# A nanobody interface with a phosphopantetheine-binding protein

The target was a phosphopantetheine-binding protein from Nitrospirota, possibly a single domain of it.

Target sequence: MTEEVDMTREEVKDNLVKIIGEVLPGEDVSDIADDNVPFVNRVEMDSMDFLDIVLSLTKEYKIDIPDSDFSHLRTMKDTLDYLMPKIS

Starting nanobody, numbered sequentially along the chain: QVQLQESGGGLVQAGGSLRLSCAASGHGFLLYEVGWFRQAPGKEREFVGAINLLSDSISYADSVKDRFTISRDNAKNTVYLEMNNLKPEDTAVYYCAATRAGTVIATGPEEYDYWGQGTQVTVSS

Predicted complex (target, then binder):
Amino acid sequence: MTEEVDMTREEVKDNLVKIIGEVLPGEDVSDIADDNVPFVNRVEMDSMDFLDIVLSLTKEYKIDIPDSDFSHLRTMKDTLDYLMPKIS
Amino acid sequence: QVQLQESGGGLVQAGGSLRLSCAASGHGFLLYEVGWFRQAPGKEREFVGAINLLSDSISYADSVKDRFTISRDNAKNTVYLEMNNLKPEDTAVYYCAATRAGTVIATGPEEYDYWGQGTQVTVSS
Repeated sequence: MTEEVDMTREEVKDNLVKIIGEVLPGEDVSDIADDNVPFVNRVEMDSMDFLDIVLSLTKEYKIDIPDSDFSHLRTMKDTLDYLMPKIS
Repeated sequence: QVQLQESGGGLVQAGGSLRLSCAASGHGFLLYEVGWFRQAPGKEREFVGAINLLSDSISYADSVKDRFTISRDNAKNTVYLEMNNLKPEDTAVYYCAATRAGTVIATGPEEYDYWGQGTQVTVSS
């Protein structure tokens, strides 16, 4: 079991910051890692930007994220709490 | 795509209150901005207020600011318009409308892609 690498919460967090920065290249994403602040309070994001982030997550982790779950993806904390059970 | 249905309209005396509901069906409720518009006979649809469901940003027309409140219930996919201290000039058909959430609240009716059928609000003097 030690041969397989499970991503840590910190690694998933760092990757999410990277993904958001790639989707929003003109935005300063330095504060988006704050666990309890909605992403939209830190960066300007429209619905297409949000969908691009979701699509990047589904592609990278090979998971499904139905639109009924989108309300869980508003803060760093909620997003990690959602993702960790699905990717580990 | 989303379908919208307003409810809660009716006849009320000036100074009274009503709460309108805009129930949304379809997918991706959180990806929308929902706006309230009203239309009195012989007039164009007028912006009342809107909520961006992605950002929780809310904006109101100056004429209803301080009297009207927009809120949401995600479990019911519903947006509310609570109207207080109603005046005869608030008499109109009220519509809810939806468009994909942008970064700035859309105030023009031409910017909204989906429309409900409307609900009549009549304020007697």

All structures and effects on binding described here were computed, and are presumably reasonable estimates, but none was measured.

## CDR2 and its neighbouring loops

The first round introduced L54Y+D56L into the binder's CDR2. L54 had packed against target M45, D46 and F50, while D56 had formed a salt bridge with target R74. The predicted verdict was a large impairment relative to the starting design, and no reliable pose emerged. A crowded tyrosine or the missing charge pair could have been responsible.

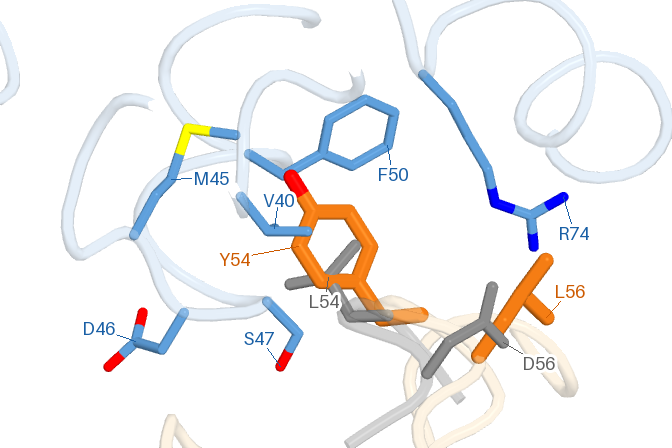
L54Y+D56L near target M45, D46, F50 and R74, with old side chains in gray, new ones in orange and target residues in blue. Throughout, dashed lines are the polar contacts of just the one model drawn; the description keeps to bonds found in a majority of the models.

The second round combined L54R+R100W, replacing the same leucine and a CDR3 arginine that only grazed target S47 and L51. As a result, much predicted affinity was lost, and the binder could not be placed with confidence. A charge at position 54 may have suited target M45 and F50 poorly, although the bulky tryptophan could also have interfered.

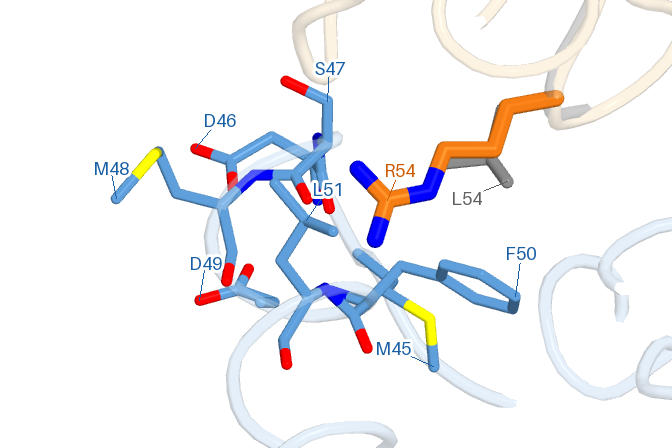
L54R, overlaid on the earlier pose, near target M45, D46 and F50.

Round three tested G28K+S55T. In CDR1, the backbone of G28 had hydrogen-bonded to target D67; in CDR2, S55 had brushed target V40. The pair seemed to diminish predicted affinity sharply and left the binding mode unresolved. Lysine might in principle have paired with D67, but any such benefit was not evident in this combination.

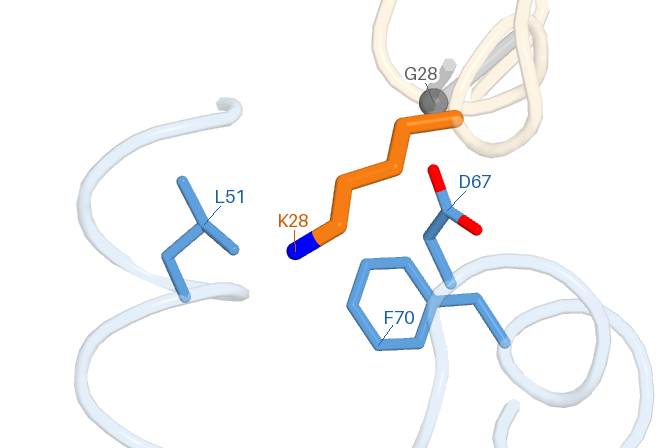
G28K, overlaid on the earlier pose, near target L51, D67 and F70.

## The hydrophobic patch and its margins

Round four made the single change L31H to a CDR1 leucine that rested against target S47, F50, L51 and F70. With histidine installed, the binder was predicted to be far inferior, and it adopted no dependable pose. A polar ring was probably a poor substitute for an aliphatic side chain among these largely hydrophobic partners.

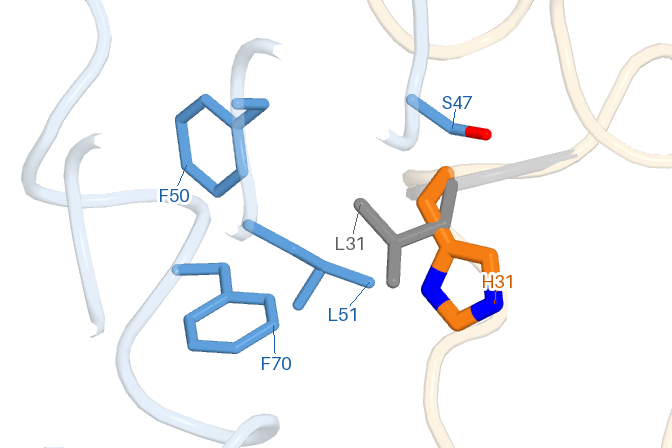
L31H, overlaid on the earlier pose, near target S47, F50, L51 and F70.

Round five applied L30F to the adjacent leucine, which had packed against target F70. The verdict for predicted binding was essentially no change, so the starting design remained the running best. The ring kept the F70 contact and also reached target F50 and R74, but the wider footprint brought no net benefit by itself.

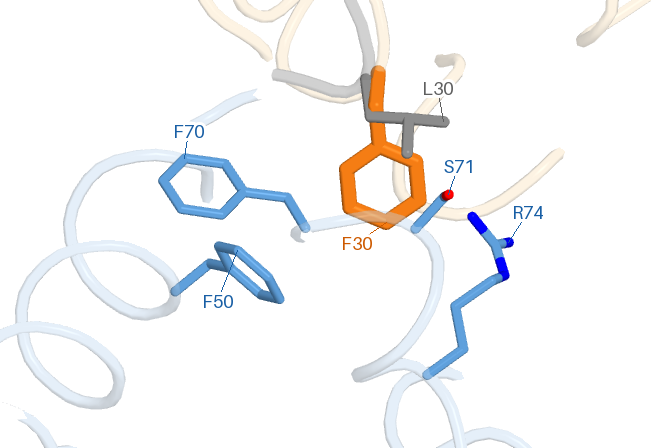
L30F beside target F50, F70, S71 and R74.

Round six examined S55T alone, at the serine that lay just within reach of target V40. Predicted affinity was lost as a result, even though threonine now packed against V40. The contacts did not explain the decline. It was smaller than that of G28K+S55T, suggesting that the lysine had carried a cost of its own.

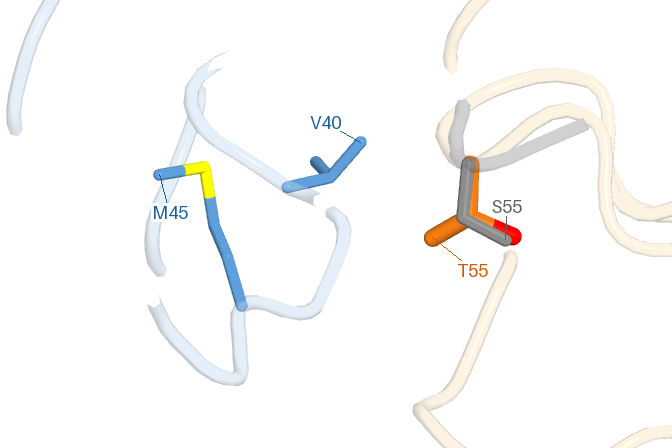
S55T beside target V40 and M45.

Round seven paired D56L+G102E, removing the binder's salt bridge to target R74 and replacing a CDR3 glycine that skimmed target D46. These changes appeared to diminish predicted affinity, and the model offered no trustworthy pose. Glutamate may have been repelled by D46, but its effect could not be separated from the loss of the salt bridge.

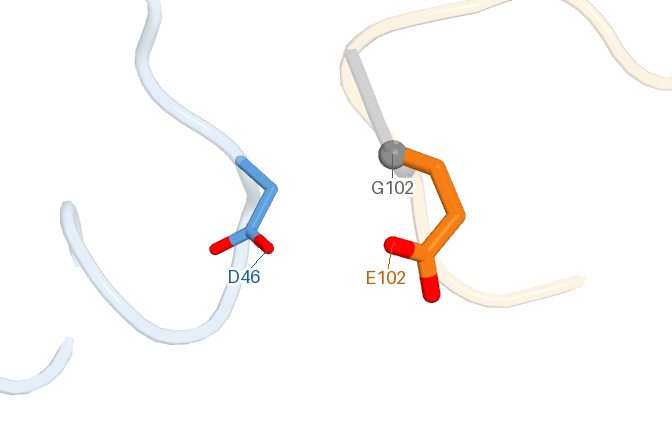
G102E beside target D46.

Round eight returned to the binder leucine that contacted target F70, this time with L30T. With threonine in place, the binder was expected to be inferior, and its position on the target became uncertain. A short, polar side chain branching at the β-carbon presumably covered the aromatic surface less well than leucine or phenylalanine had.

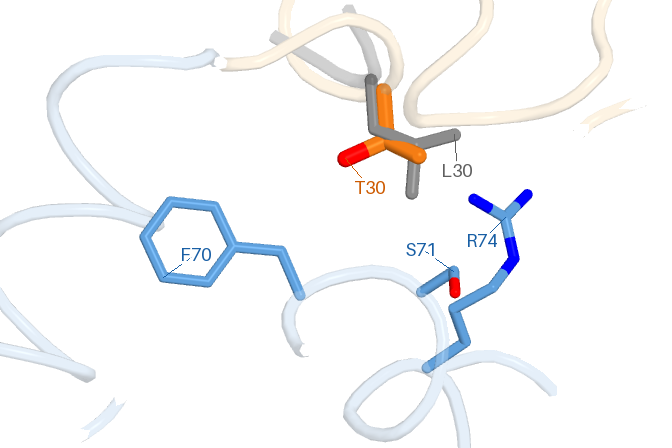
L30T near target F70, S71 and R74.

Round nine introduced S55E+D56N, altering the binder's light contact with target V40 and its charge pair with target R74. The computed verdict was a severe impairment, without a credible pose. The changes shifted a negative charge away from its partner and toward a hydrophobic valine, and either aspect might have been costly.

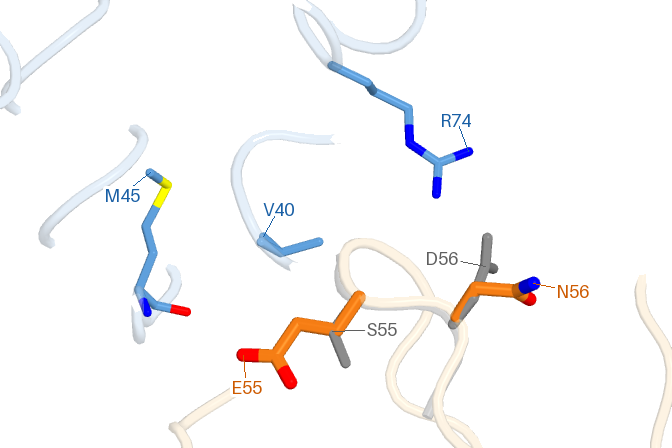
S55E+D56N, overlaid on the earlier pose, near target V40, M45 and R74.

## CDR1 and the target surface around F70

Round ten combined G28T+L30F, changing the glycine whose backbone bonded to target D67 and the leucine that leaned on target F70. The result was a large gain in predicted affinity, and this variant became the running best.

T28 packed against target D67 and F70 in place of the hydrogen bond, while F30 spanned target F50, F70, S71 and R74. Binder H27 gained contact with target S68, and binder L31 lost contact with F70. Since L30F alone had been neutral, G28T evidently made the difference, perhaps by enclosing F70 together with the new ring. Whether it would have helped without F30 was not tested.

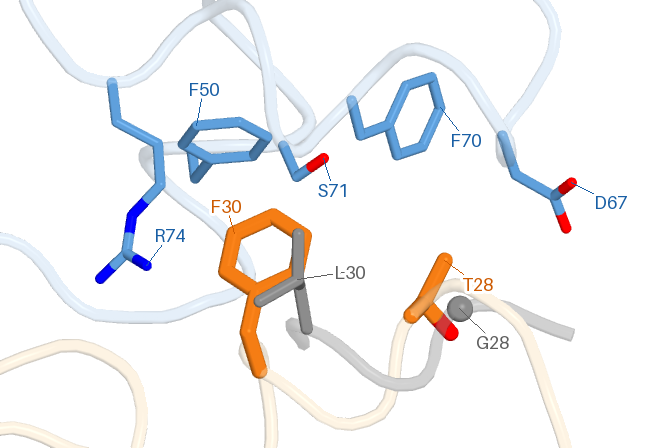
G28T+L30F beside target F50, D67, F70, S71 and R74.

Round eleven applied T28S to the new running best, trimming a methyl group from the residue that packed against target D67 and F70. This seemed to diminish predicted affinity. Serine hydrogen-bonded to the backbone of D67 but lost the packing, which suggested that threonine's compact nonpolar surface was worth more here than a hydrogen bond.

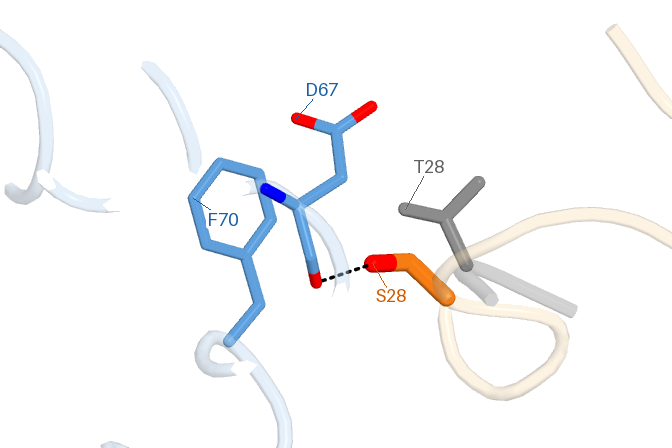
T28S beside target D67 and F70.

Round twelve tested F30M at the ring that lay against target F50, F70, S71 and R74. With methionine installed, the model indicated an inferior binder. The flexible chain retained F50, F70 and S71 but no longer reached R74. A flat aromatic face may have fitted better between the target's phenylalanines and arginine.

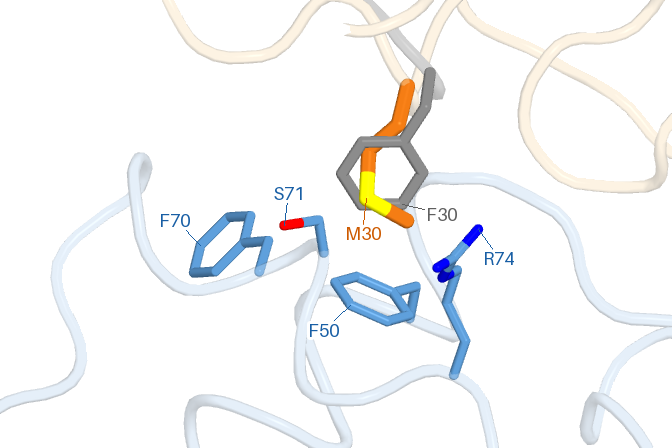
F30M beside target F50, F70, S71 and R74.

Round thirteen replaced the same ring, with the same partners, through F30I. The verdict for predicted binding was a large impairment. Isoleucine touched target F70, S71 and R74 but missed F50, and binder H27 left target S68. Elsewhere, binder L31 regained F70, binder L54 met F50, and binder D56 recovered its salt bridge to R74, which the running best lacked. These gains did not compensate. As with threonine, branching close to the backbone may have been an awkward shape for position 30.

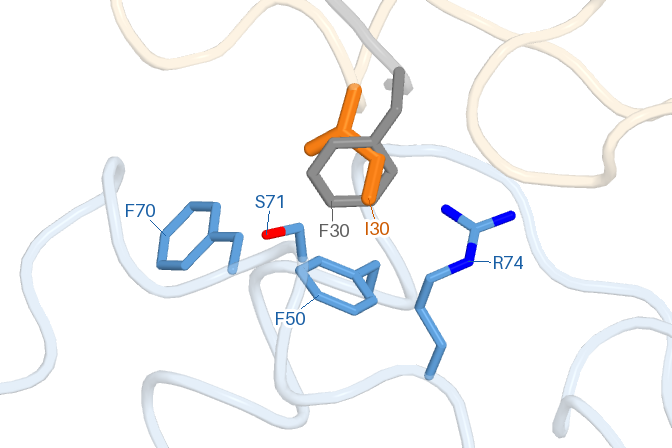
F30I beside target F50, F70, S71 and R74.

## CDR2, CDR3 and the target surface around D46 and S47

Round fourteen introduced L53F at a CDR2 leucine that made only glancing contact with target R74. As a result, predicted affinity fell. Phenylalanine engaged R74 no more closely, while binder T28 lost target D67 and F70 and binder H27 lost target S68. New contacts from binder L31 to target F70 and binder T103 to target M45 did not offset this. The extra bulk probably disturbed the seating of CDR1 indirectly.

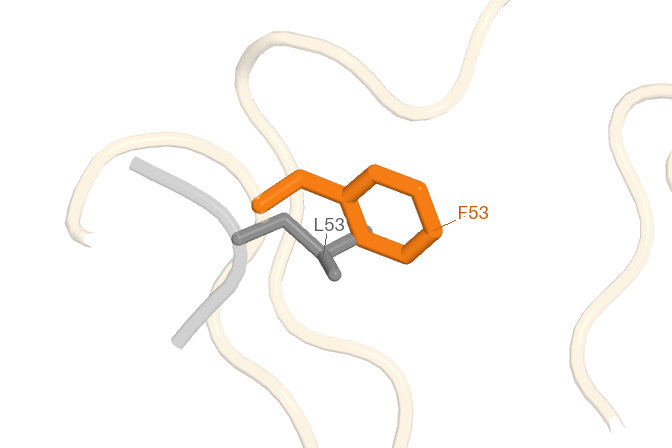
L53F, with no target residue close enough to be drawn.

Round fifteen tested G102W at the binder glycine that lay lightly against target D46. The change appeared to diminish predicted affinity greatly, and no convincing pose remained. There may have been too little room for an indole ring, or the loop may have needed a backbone conformation that glycine adopts most easily.

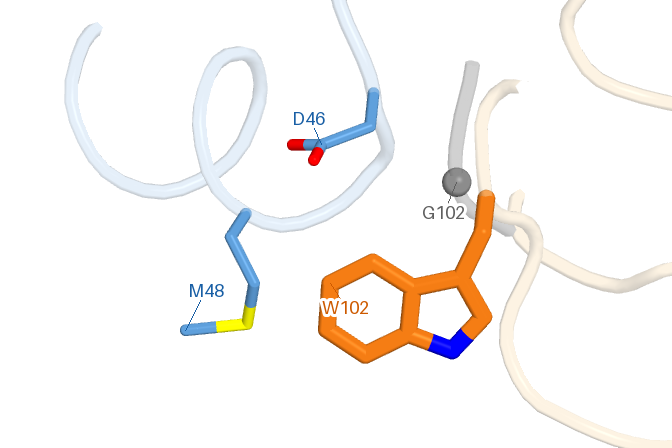
G102W near target D46 and M48.

Round sixteen combined L31G+A101V. Binder L31 had packed against target S47, F50 and L51, and the backbone of binder A101 had hydrogen-bonded to S47. With both changes installed, the binder was predicted to be much inferior and could not be reliably positioned. Glycine removed hydrophobic packing, while valine may have crowded the backbone bonding; their contributions were not separable.

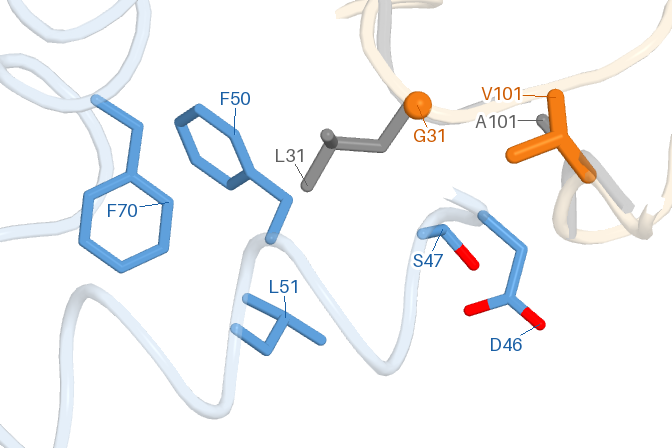
L31G+A101V, overlaid on the earlier pose, near target S47, F50 and L51.

Round seventeen made the change L54G, at a leucine that packed against target V40 and D46 in the running best. The predicted verdict was a large impairment, with no well-defined complex. Because the change was made alone, it indicated that this leucine mattered, probably by filling space against the target and restraining CDR2.

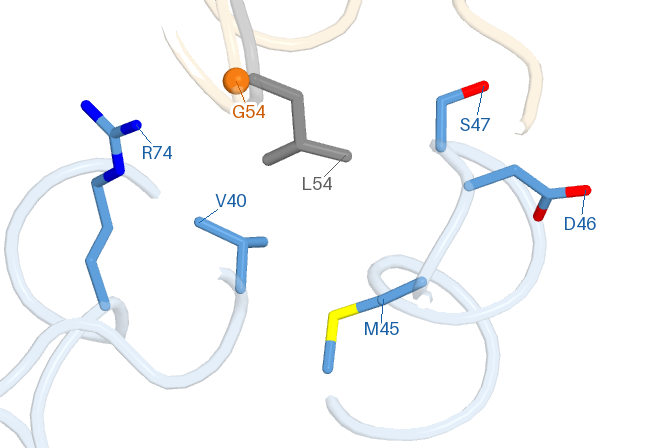
L54G, overlaid on the earlier pose, near target V40, M45, D46 and S47.

Round eighteen introduced R100F at the CDR3 arginine that scarcely reached target S47 and L51. Predicted affinity was gained as a result, and the variant became the running best. Phenylalanine packed against both residues, while binder L31 gained a backbone hydrogen bond to S47 and binder L54 also came to rest on that serine. An uncharged ring probably suited L51 better than arginine had and let the loops close around S47. The earlier tryptophan at position 100 had been coupled to L54R, so it offered no clean comparison.

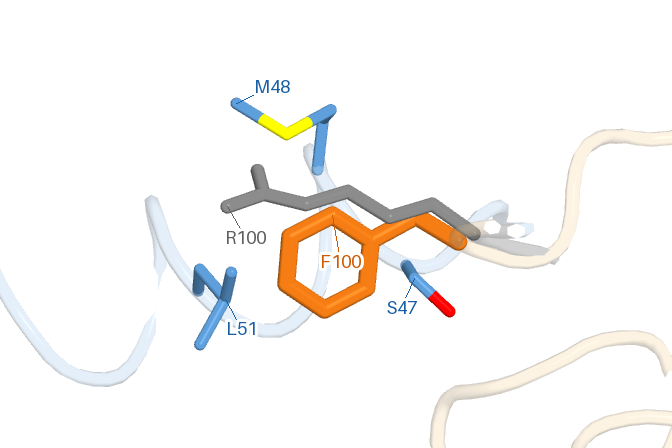
R100F beside target S47, M48 and L51.

Round nineteen tested L53W+F100R, enlarging the binder leucine at the fringe of target R74 and restoring arginine in place of the ring on target S47 and L51. The pair seemed to diminish predicted affinity sharply, and the pose became indeterminate. The reversion presumably surrendered the preceding gain. However, the same design with L53 and R100 had held a defined pose, which implicated the tryptophan and agreed with the cost of L53F.

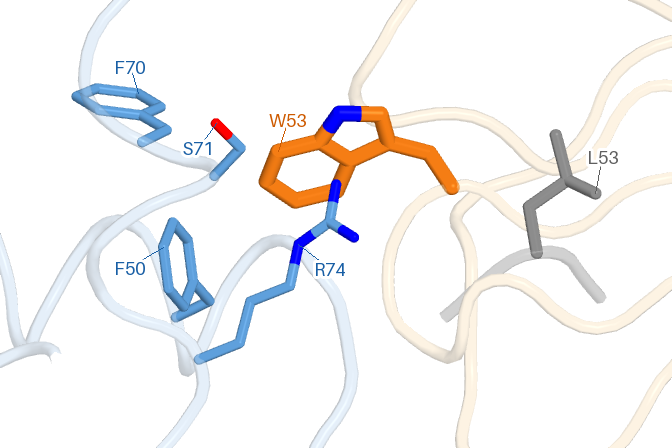
L53W near target F50, F70, S71 and R74.

## The interface as a whole

The best design overall came from round eighteen and carried G28T+L30F+R100F. It was predicted to bind far better than the starting nanobody, although its interface was modelled with only moderate confidence.

Final nanobody sequence: QVQLQESGGGLVQAGGSLRLSCAASGHTFFLYEVGWFRQAPGKEREFVGAINLLSDSISYADSVKDRFTISRDNAKNTVYLEMNNLKPEDTAVYYCAATFAGTVIATGPEEYDYWGQGTQVTVSS

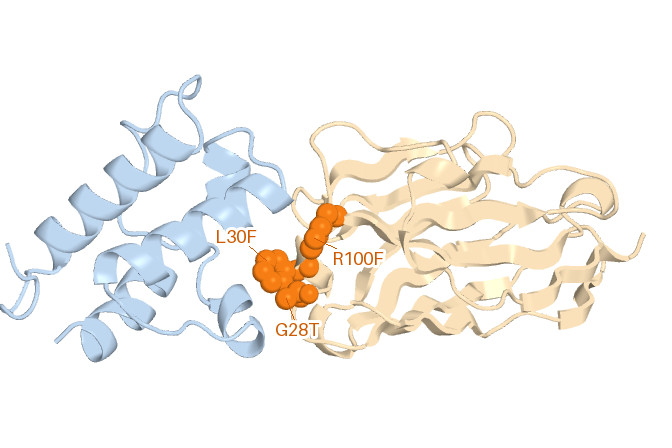
The final complex, with the target in pale blue, the binder in pale orange and side chains that differ from the start as orange spheres.

The predictions favored a binder that covered the target's hydrophobic F50, L51 and F70 while closing around its S47. In CDR1, this meant threonine at position 28 together with phenylalanine at 30, and leucine retained at 31. In CDR2, it meant leucine at 54 against target V40, D46 and S47. In CDR3, it meant phenylalanine at 100 against target S47 and L51, with the backbone of A101 hydrogen-bonded to S47 and glycine kept at 102.

The predictions disfavored serine at binder position 28, β-branched residues or methionine at 30, histidine at 31, aromatic bulk at 53, glycine at 54, threonine at 55 and tryptophan at 102. Every variant that replaced binder D56 also fared worse, but each carried another change, and the final design lacked that salt bridge. On this target, the predictions favored closely fitting, uncharged side chains, and an added contact or hydrogen bond was no guarantee of improvement.